Reading mutations at an antibody interface with an excisionase family protein

The target is an excisionase family DNA binding domain-containing protein from Bacillota.

Target sequence: MSVPYINYKQLEEFYTIKGTCELFEMSKSELKAACEKYNVQPRQNEIGVYGFVKYDICRLHNLLYYEGRNHDSDVREEDPWA

Starting antibody Fv, numbered sequentially along each chain: VH: QVQLQESGAEVMKPGASVKISCKATGYSITRYPLEWVKQRPGHGLEWIGEIKVGNGEQYYNEKFKGKATFTADTSSNTAYMQLSSLTSEDSAVYYCARLPHLELYWGQGTTLTVSS VL: DIELTQSPATLSVTPGDSVSLSCRASQSIYDFLHWYQQKSHESPRLLIKYATELESGIPSRFSGSGSGTDFTLSINSVETEDFGMYFCQQFMDPLLTFGGGTKLEIK

Computed backbone of the complex, before any changes:
């Protein structure tokens, strides 16, 4: 699976985990796997909500965009619920 | 052990078309985007565009829309760029490459000379 | 389009000199910038990734610094094999762009 094109200039300064999943068109488990692979940790904003700052969004997206397809198989094939 | 091998130098007349090949070894061309880059003396490096062979998506620099066309043949693990309606401004070295990635690879370059 | 402006266009030095090459972006690109070396008749070679990270196998006399809009490639004690062209490349925008290059030549 690959992430969609994103115009980084139009990004907000912070995205929740849910917002990042919507932005990247991926599930929470796919996003978690990508974060673990590239060592990008969610952080809390000033009101305690977990998410990612713009830099982390851009870096993670850049890595996923150029990686080619295939974190999709990890999520689907590693789902114990089949 | 990843290698991108481009086709040999070409000498073409104005108005013709040419097709440059880029054969990958050591990985499948469906796994990463493949970039095409033009280099002219005095003009530096210009990104022509990319193809994501795995899903068929293509993105072109606006300067090269109508000039360059990307295709690929997964059975031979080879990507192609066709340049049409050649002029002397198309004389350049053309690279295929994997950019920007943690492990970057460039082809050796294909020299195209367009002269009458 | 994100424009990269490299300066100077040509830098003439004697082996043993230390030099700095500049790359300036038209807008912030964070650290999404690579530096390449290109010798005559060769494809580009990656030197520095993400503005500051030395690529494996590149001599430690090369270093990169900067973020945002202003970036520098430094070569401490230039050696004869270092002469050639140097390019910066941004990847903040999927429409990839390169600087115009700096030619490092022997004085």
């Amino acid at each position: 699976m690959s992430v969609p094109y994103i115009n980084y200039k139009q990004l907000e300064e912070f995205y929740t985990i849910k917002g990042t999943c919507e932005l990247f068109e991926m599930s929470k488990s796919e996003l978690k796997a990508a974060c673990e692979k590239y060592n990008v940790q969610p952080r809390q904003n000033e009101i305690g909500v977990y998410g990612f700052v713009k830099y982390d969004i851009c870096r993670l997206h850049n890595l996923l965009y150029y990686e080619g397809r295939n974190h999709d198989s990890d999520v689907r094939e590693e789902d114990p619920w089949a | 052990q990843v290698q991108l091998q481009e086709s040999g130098a070409e000498v073409m007349k104005p108005g013709a078309s040419v097709k440059i090949s880029c054969k990958a070894t050591g990985y499948s061309i469906t796994r990463y985007p493949l970039e095409w880059v033009k280099q002219r003396p005095g003009h530096g490096l210009e990104w022509i565009g990319e193809i994501k062979v795995g899903n068929g998506e293509q993105y072109y620099n606006e300067k090269f829309k109508g000039k360059a066309t990307f295709t690929a043949d997964t059975s031979s693990n080879t990507a192609y760029m066709q340049l049409s309606s050649l002029t002397s401004e198309d004389s350049a070295v053309y690279y295929c490459a994997r950019l920007p990635h943690l492990e970057l690879y460039w082809g050796q370059g294909t020299t195209l000379t367009v002269s009458s | 389009d994100i424009e990269l402006t490299q300066s100077p266009a040509t830098l003439s030095v004697t082996p043993g000199d230390s030099v700095s090459l500049s790359c300036r972006a038209s807008q912030s690109i964070y650290d999404f910038l690579h530096w390449y070396q290109q010798k005559s008749h060769e494809s580009p070679r990656l030197l520095i990734k993400y503005a500051t990270e030395l690529e494996s196998g590149i001599p430690s006399r090369f270093s990169g610094s900067g973020s945002g809009t202003d970036f520098t490639l430094s070569i401490n004690s230039v050696e004869t094999e270092d002469f050639g062209m140097y390019f910066c490349q941004q990847f903040m925008d999927p429409l990839l762009t390169f600087g115009g290059g700096t030619k490092l030549e022997i004085k």

All structures and binding effects here come from computation, and none was measured in an experiment.

Problem: What does heavy-chain His101Pro + light-chain Met92Tyr do to the starting design?

Solution: The pair is predicted to improve binding and becomes the running best. In CDR-H3, His101 packed against target Tyr66, while proline also reaches Asn62 and Leu63. In CDR-L3, Tyr92 keeps methionine's contact with target Tyr8, adds Lys9 and hydrogen-bonds to Lys54. Either mutation could be responsible.

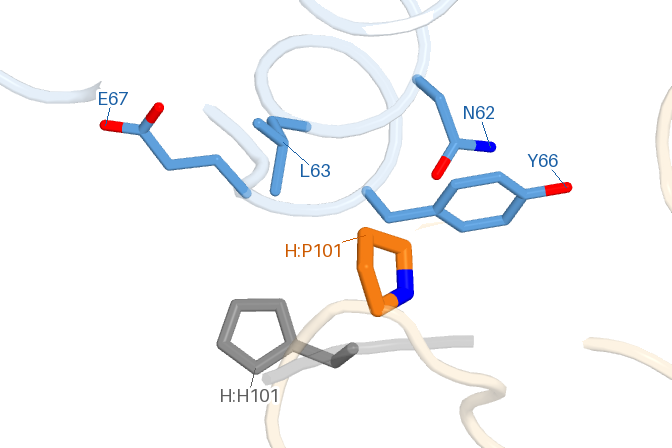
Heavy-chain His101Pro beside target Asn62, Leu63, Tyr66 and Glu67, with the old side chain gray, the new one orange and target residues blue. Here and below, any dashes link polar atoms that lie close in one sampled model; the text counts only contacts that most of the models share.

Problem: How does light-chain Gln27Lys + Phe32Asp fare?

Solution: The calculation strongly disfavors it and finds no reliable pose. In CDR-L1, Gln27 only grazed target Lys9, but Phe32 lay against target Tyr8, Tyr55, Cys58 and Arg59. A small charged group probably replaces that broad nonpolar surface poorly, though the lysine may contribute.

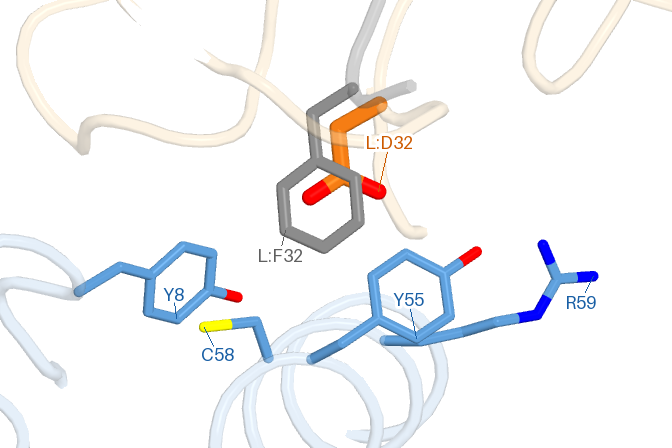
Light-chain Phe32Asp, laid onto the earlier pose, with target Tyr8, Tyr55, Cys58 and Arg59.

Problem: What about heavy-chain Tyr32Gly + light-chain Phe32Leu?

Solution: The pair is predicted to be harmless but no better, so it is not kept. Heavy-chain Gly32 gives up packing on target Glu67 and Gly68, and light-chain Leu32 retains only target Cys58. Neither ring seems indispensable here, and leucine at least remains nonpolar.

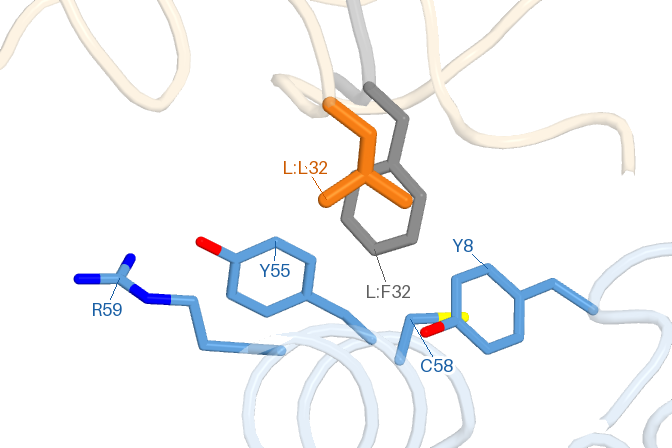
Light-chain Phe32Leu with target Tyr8, Tyr55, Cys58 and Arg59.

Problem: What follows from heavy-chain Arg31Asn?

Solution: This is a predicted gain, and it is carried forward. The CDR-H1 residue keeps its backbone hydrogen bond with target Arg69 and now packs against it too. Removing a positive charge beside an arginine may ease repulsion.

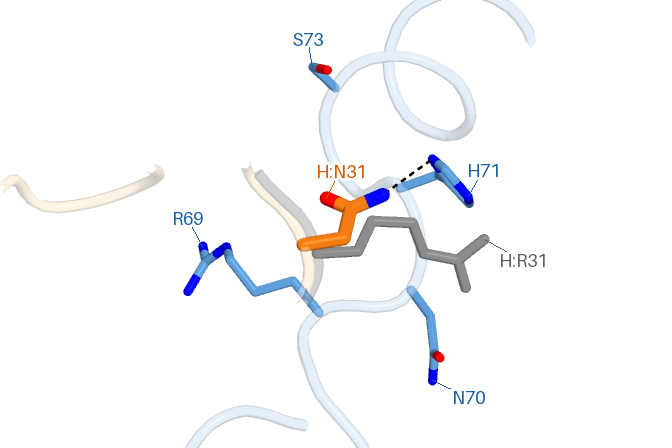
Heavy-chain Arg31Asn with target Arg69, Asn70, His71 and Ser73.

Problem: How does light-chain Tyr92Thr compare with the running best?

Solution: It is expected to reduce affinity sharply, and no dependable pose emerges. Tyrosine lay against target Tyr8, Lys9 and Lys54, hydrogen-bonding to the last. Threonine also has a hydroxyl, but probably lacks the reach and flat surface to take its place.

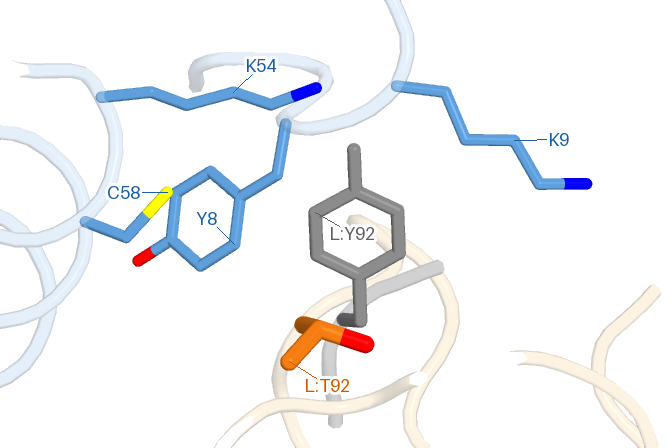
Light-chain Tyr92Thr with target Tyr8, Lys9, Lys54 and Cys58.

Problem: What happens with light-chain Phe91Asn + Pro94Lys?

Solution: A large predicted gain makes this the running best. In CDR-L3, Phe91 merely packed on target Asn62, whereas Asn91 hydrogen-bonds to it through both backbone and side chain and packs on Tyr66. Lys94 keeps proline's contact with target Tyr5, drops Asn7 and hydrogen-bonds to Tyr65. Pairing these polar groups plausibly helps, although the two mutations cannot be credited separately.

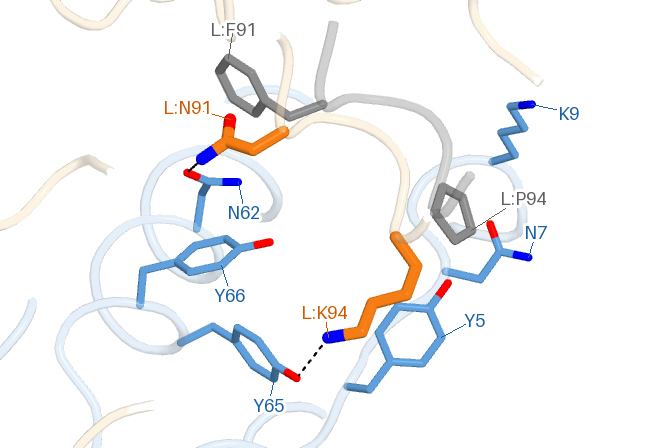
Light-chain Phe91Asn + Pro94Lys with target Tyr5, Asn7, Lys9, Asn62, Tyr65 and Tyr66.

Problem: What is the effect of heavy-chain Pro100Ala?

Solution: The calculation favors it, and it joins the running best. Proline hardly met target Tyr66, while alanine packs against both Tyr66 and Glu67. Heavy-chain Leu102 gains packing on target Leu63 and a backbone hydrogen bond to Glu67, although heavy-chain Pro101 and Asn31 lose contacts. CDR-H3 may settle more comfortably without this ring.

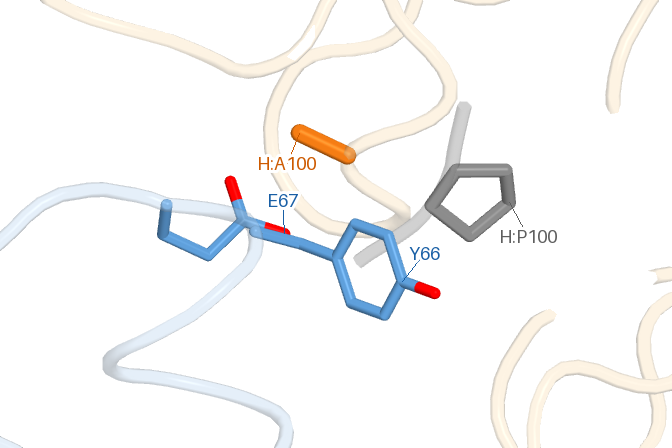
Heavy-chain Pro100Ala, with the old binder laid onto the new pose, beside target Tyr66 and Glu67.

Problem: How does heavy-chain Asn55Gly + light-chain Phe32Arg turn out?

Solution: It is predicted to impair binding severely, leaving the pose unresolved. Heavy-chain Asn55, in CDR-H2, only brushed target Ser2. The likelier cause is light-chain Arg32, which would bring positive charge to phenylalanine's site beside target Arg59.

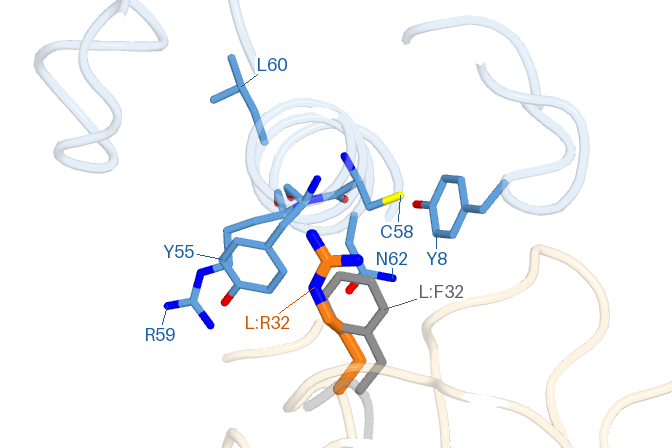
Light-chain Phe32Arg, laid onto the earlier pose, with target Tyr8, Tyr55, Cys58, Arg59, Leu60 and Asn62.

Problem: What does light-chain Tyr50His do?

Solution: It is predicted to be harmful. This CDR-L2 tyrosine packed along target Arg59, Asn62 and Leu63 and hydrogen-bonded to Asn62. Histidine holds no lasting contact, apparently being too short to span that stretch of helix.

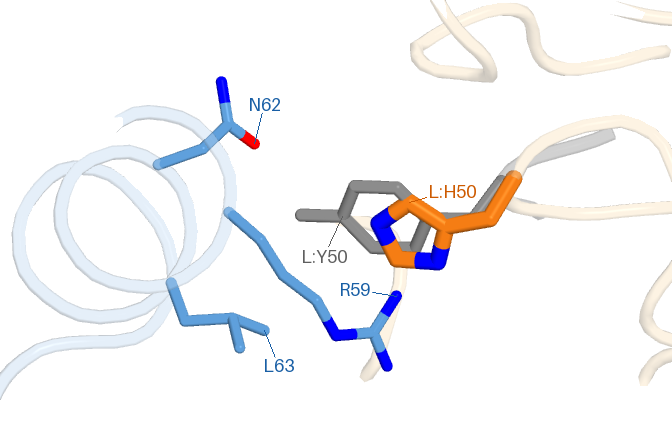
Light-chain Tyr50His with target Arg59, Asn62 and Leu63.

Problem: How does heavy-chain Pro101Ala fare?

Solution: The result is a large predicted loss. Proline scarcely touched target Tyr66 and Glu67, and alanine even adds a backbone hydrogen bond with Tyr66. However, heavy-chain Pro33 and Glu50 stop packing on target Tyr65, and heavy-chain Tyr32 leaves target Glu67. Proline may matter by holding the loop's shape.

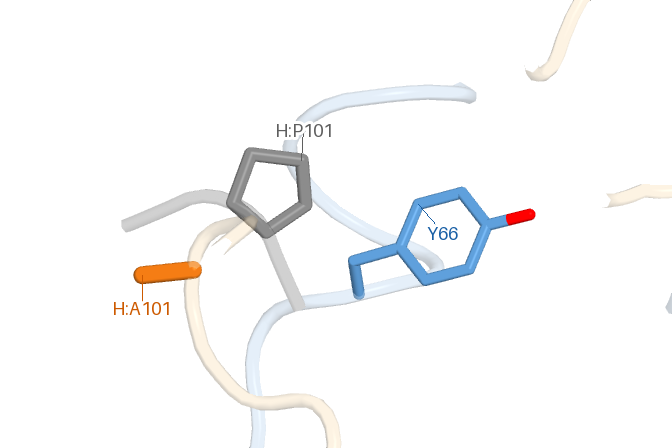
Heavy-chain Pro101Ala, with the old binder laid onto the new pose, beside target Tyr66.

Problem: What comes of light-chain Asp31Met + Lys94Trp?

Solution: Affinity is expected to fall steeply. Met31 still packs on target Tyr55 and Trp94 on target Tyr5, but the former hydrogen bonds to Tyr55 and Tyr65 disappear. Heavy-chain Lys52 also loses its bond to the backbone of target Val3. Nonpolar bulk seems a poor substitute at one or both positions.

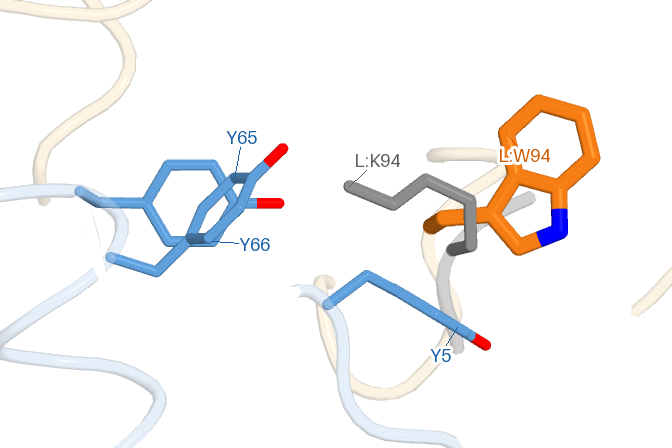
Light-chain Lys94Trp with target Tyr5, Tyr65 and Tyr66.

Problem: What about light-chain Tyr92Arg?

Solution: The calculation strongly disfavors it. Both side chains pack on target Tyr8, so the contacts do not explain the loss. Positive charge may be unwelcome near target Lys9 and Lys54.

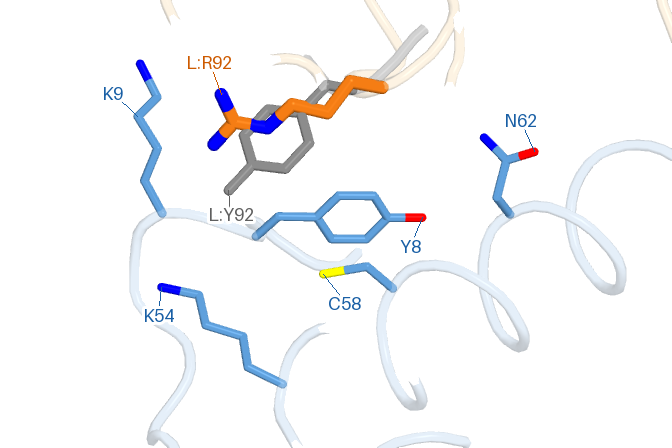
Light-chain Tyr92Arg with target Tyr8, Lys9, Lys54, Cys58 and Asn62.

Problem: And light-chain Tyr92Trp?

Solution: Predicted binding is about the same, so tyrosine stays. Tryptophan keeps target Tyr8 and adds Cys58, while light-chain Phe32 loses its contact with Tyr8. Taken with methionine, threonine and arginine, this suggests that a large, uncharged side chain suits the position, with aromatic rings serving well.

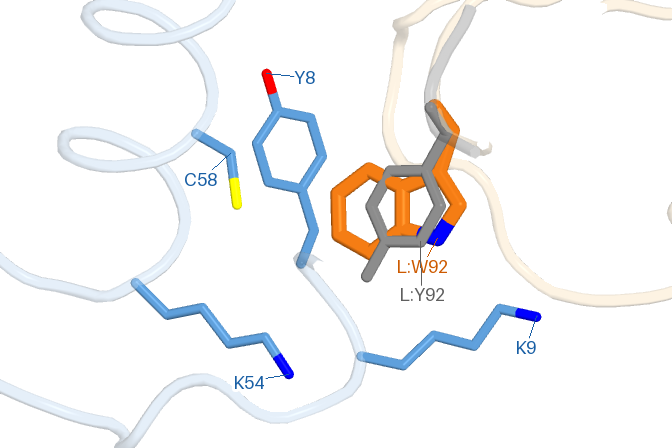
Light-chain Tyr92Trp with target Tyr8, Lys9, Lys54 and Cys58.

Problem: What happens with heavy-chain Pro101Phe?

Solution: It is predicted to impair binding greatly. Phenylalanine packs on target Glu67 and makes a backbone hydrogen bond with Tyr66, but the pose shifts. Heavy-chain Pro33 and Glu50 again lose packing on target Tyr65, and heavy-chain Lys52 loses its bond to target Ser2. Similar losses with small and large replacements point toward proline's backbone constraint.

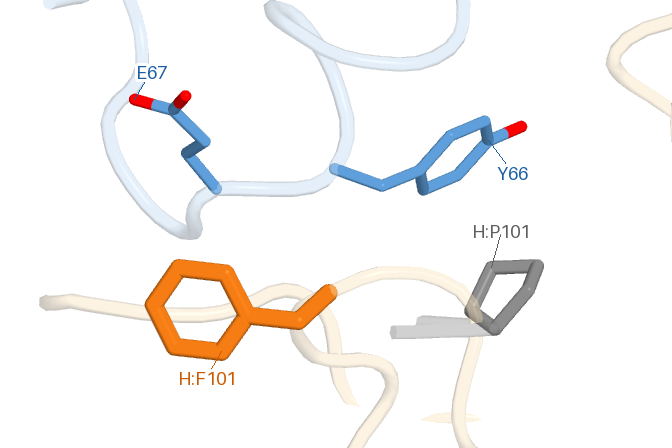
Heavy-chain Pro101Phe, with the old binder laid onto the new pose, beside target Tyr66 and Glu67.

Problem: What is the effect of light-chain Phe32Tyr?

Solution: This is predicted to be very harmful. Tyrosine hydrogen-bonds to the target backbone at Cys58 and Arg59 and packs on those residues and Asn62, but leaves Tyr8 and Tyr55. Leucine gave up those two contacts without a predicted penalty, so the cost may instead lie in accommodating a hydroxyl against the helix.

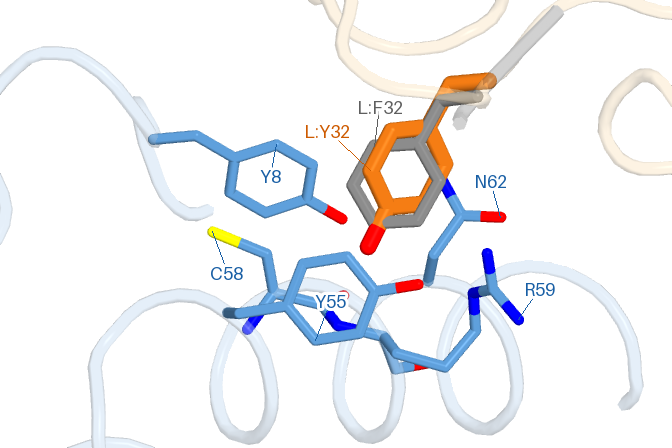
Light-chain Phe32Tyr with target Tyr8, Tyr55, Cys58, Arg59 and Asn62.

Problem: How does heavy-chain Gly26Gln + Tyr59Pro compare?

Solution: The calculation sees little difference, and the running best stands. Position 26 in CDR-H1 stays clear of the target, and Pro59 in CDR-H2 loses only faint contacts with target Tyr5 and Tyr65. Light-chain Lys94 also loses its hydrogen bond to target Tyr65, suggesting that this bond alone is not decisive.

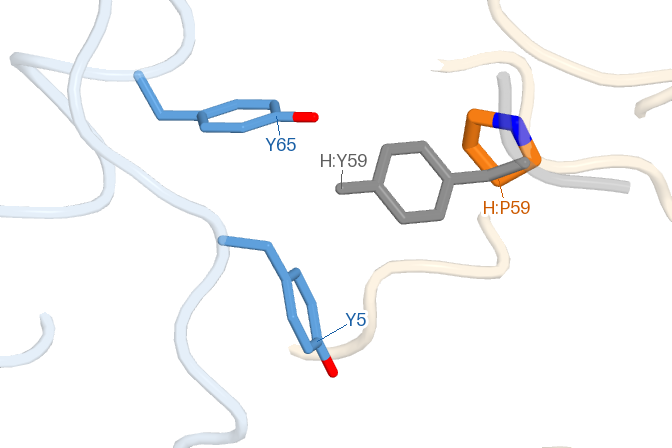
Heavy-chain Tyr59Pro with target Tyr5 and Tyr65.

Problem: What does heavy-chain Tyr32Trp + Glu103Arg do?

Solution: It is expected to reduce affinity. Trp32 keeps tyrosine's packing on target Glu67, bonds to its backbone and adds Gly68 and His71. In CDR-H3, Glu103 hardly touched the target, whereas Arg103 makes a backbone hydrogen bond to target Glu67 and a salt bridge with Asp72, but lies near Lys37. That repulsion may outweigh the added contacts, though neither mutation is isolated.

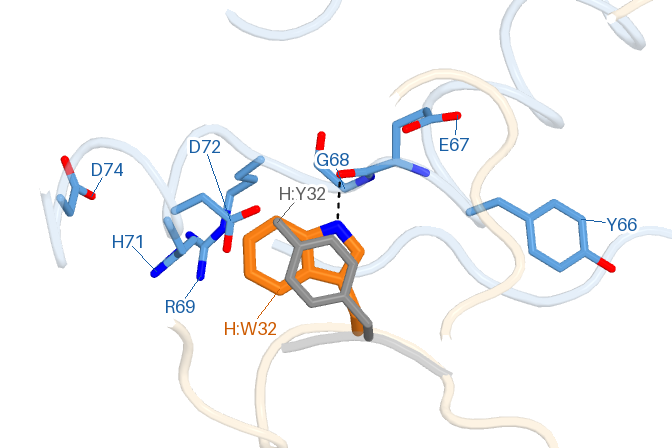
Heavy-chain Tyr32Trp with target Tyr66, Glu67, Gly68, Arg69, His71, Asp72 and Asp74.

The best design overall carries heavy-chain Arg31Asn + Pro100Ala + His101Pro and light-chain Phe91Asn + Met92Tyr + Pro94Lys. It is predicted to bind far better than the start, with a confidently modelled interface.

Final sequence: VH: QVQLQESGAEVMKPGASVKISCKATGYSITNYPLEWVKQRPGHGLEWIGEIKVGNGEQYYNEKFKGKATFTADTSSNTAYMQLSSLTSEDSAVYYCARLAPLELYWGQGTTLTVSS VL: DIELTQSPATLSVTPGDSVSLSCRASQSIYDFLHWYQQKSHESPRLLIKYATELESGIPSRFSGSGSGTDFTLSINSVETEDFGMYFCQQNYDKLLTFGGGTKLEIK

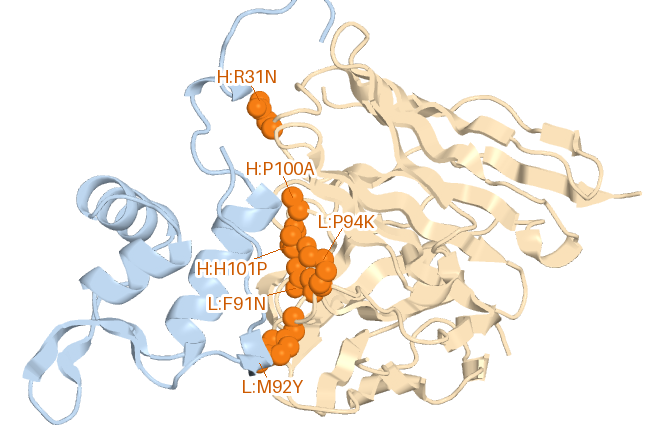
The whole final complex, with the target pale blue, the binder pale orange and side chains that differ from the start as orange spheres.

The predictions favor a binder that follows the target's helical surface from Tyr55 to Glu67 and also covers Tyr5 and Tyr8. On the light chain, they favor nonpolar Phe32 against target Cys58 and its neighbors, with leucine apparently tolerated, and tyrosine or tryptophan at 92 against target Tyr8. Target Asn62 is well served by hydrogen bonds from light-chain Tyr50 and Asn91. Light-chain Asp31 and Lys94 supply polar partners for target Tyr55 and Tyr65, though their separate worth is uncertain.

On the heavy chain, the predictions favor small Ala100 against target Tyr66 and Glu67, followed by rigid Pro101, with Leu102 on target Leu63. Heavy-chain Pro33, Glu50 and Lys52 surround target Tyr65, and neutral asparagine is preferred to arginine at heavy-chain 31.

The calculations argue against charged or polar groups at light-chain 32, short or positive side chains at light-chain 92, shortening light-chain Tyr50 and replacing heavy-chain Pro101. Extra hydrogen bonds do not ensure a predicted gain, particularly when existing packing is disturbed.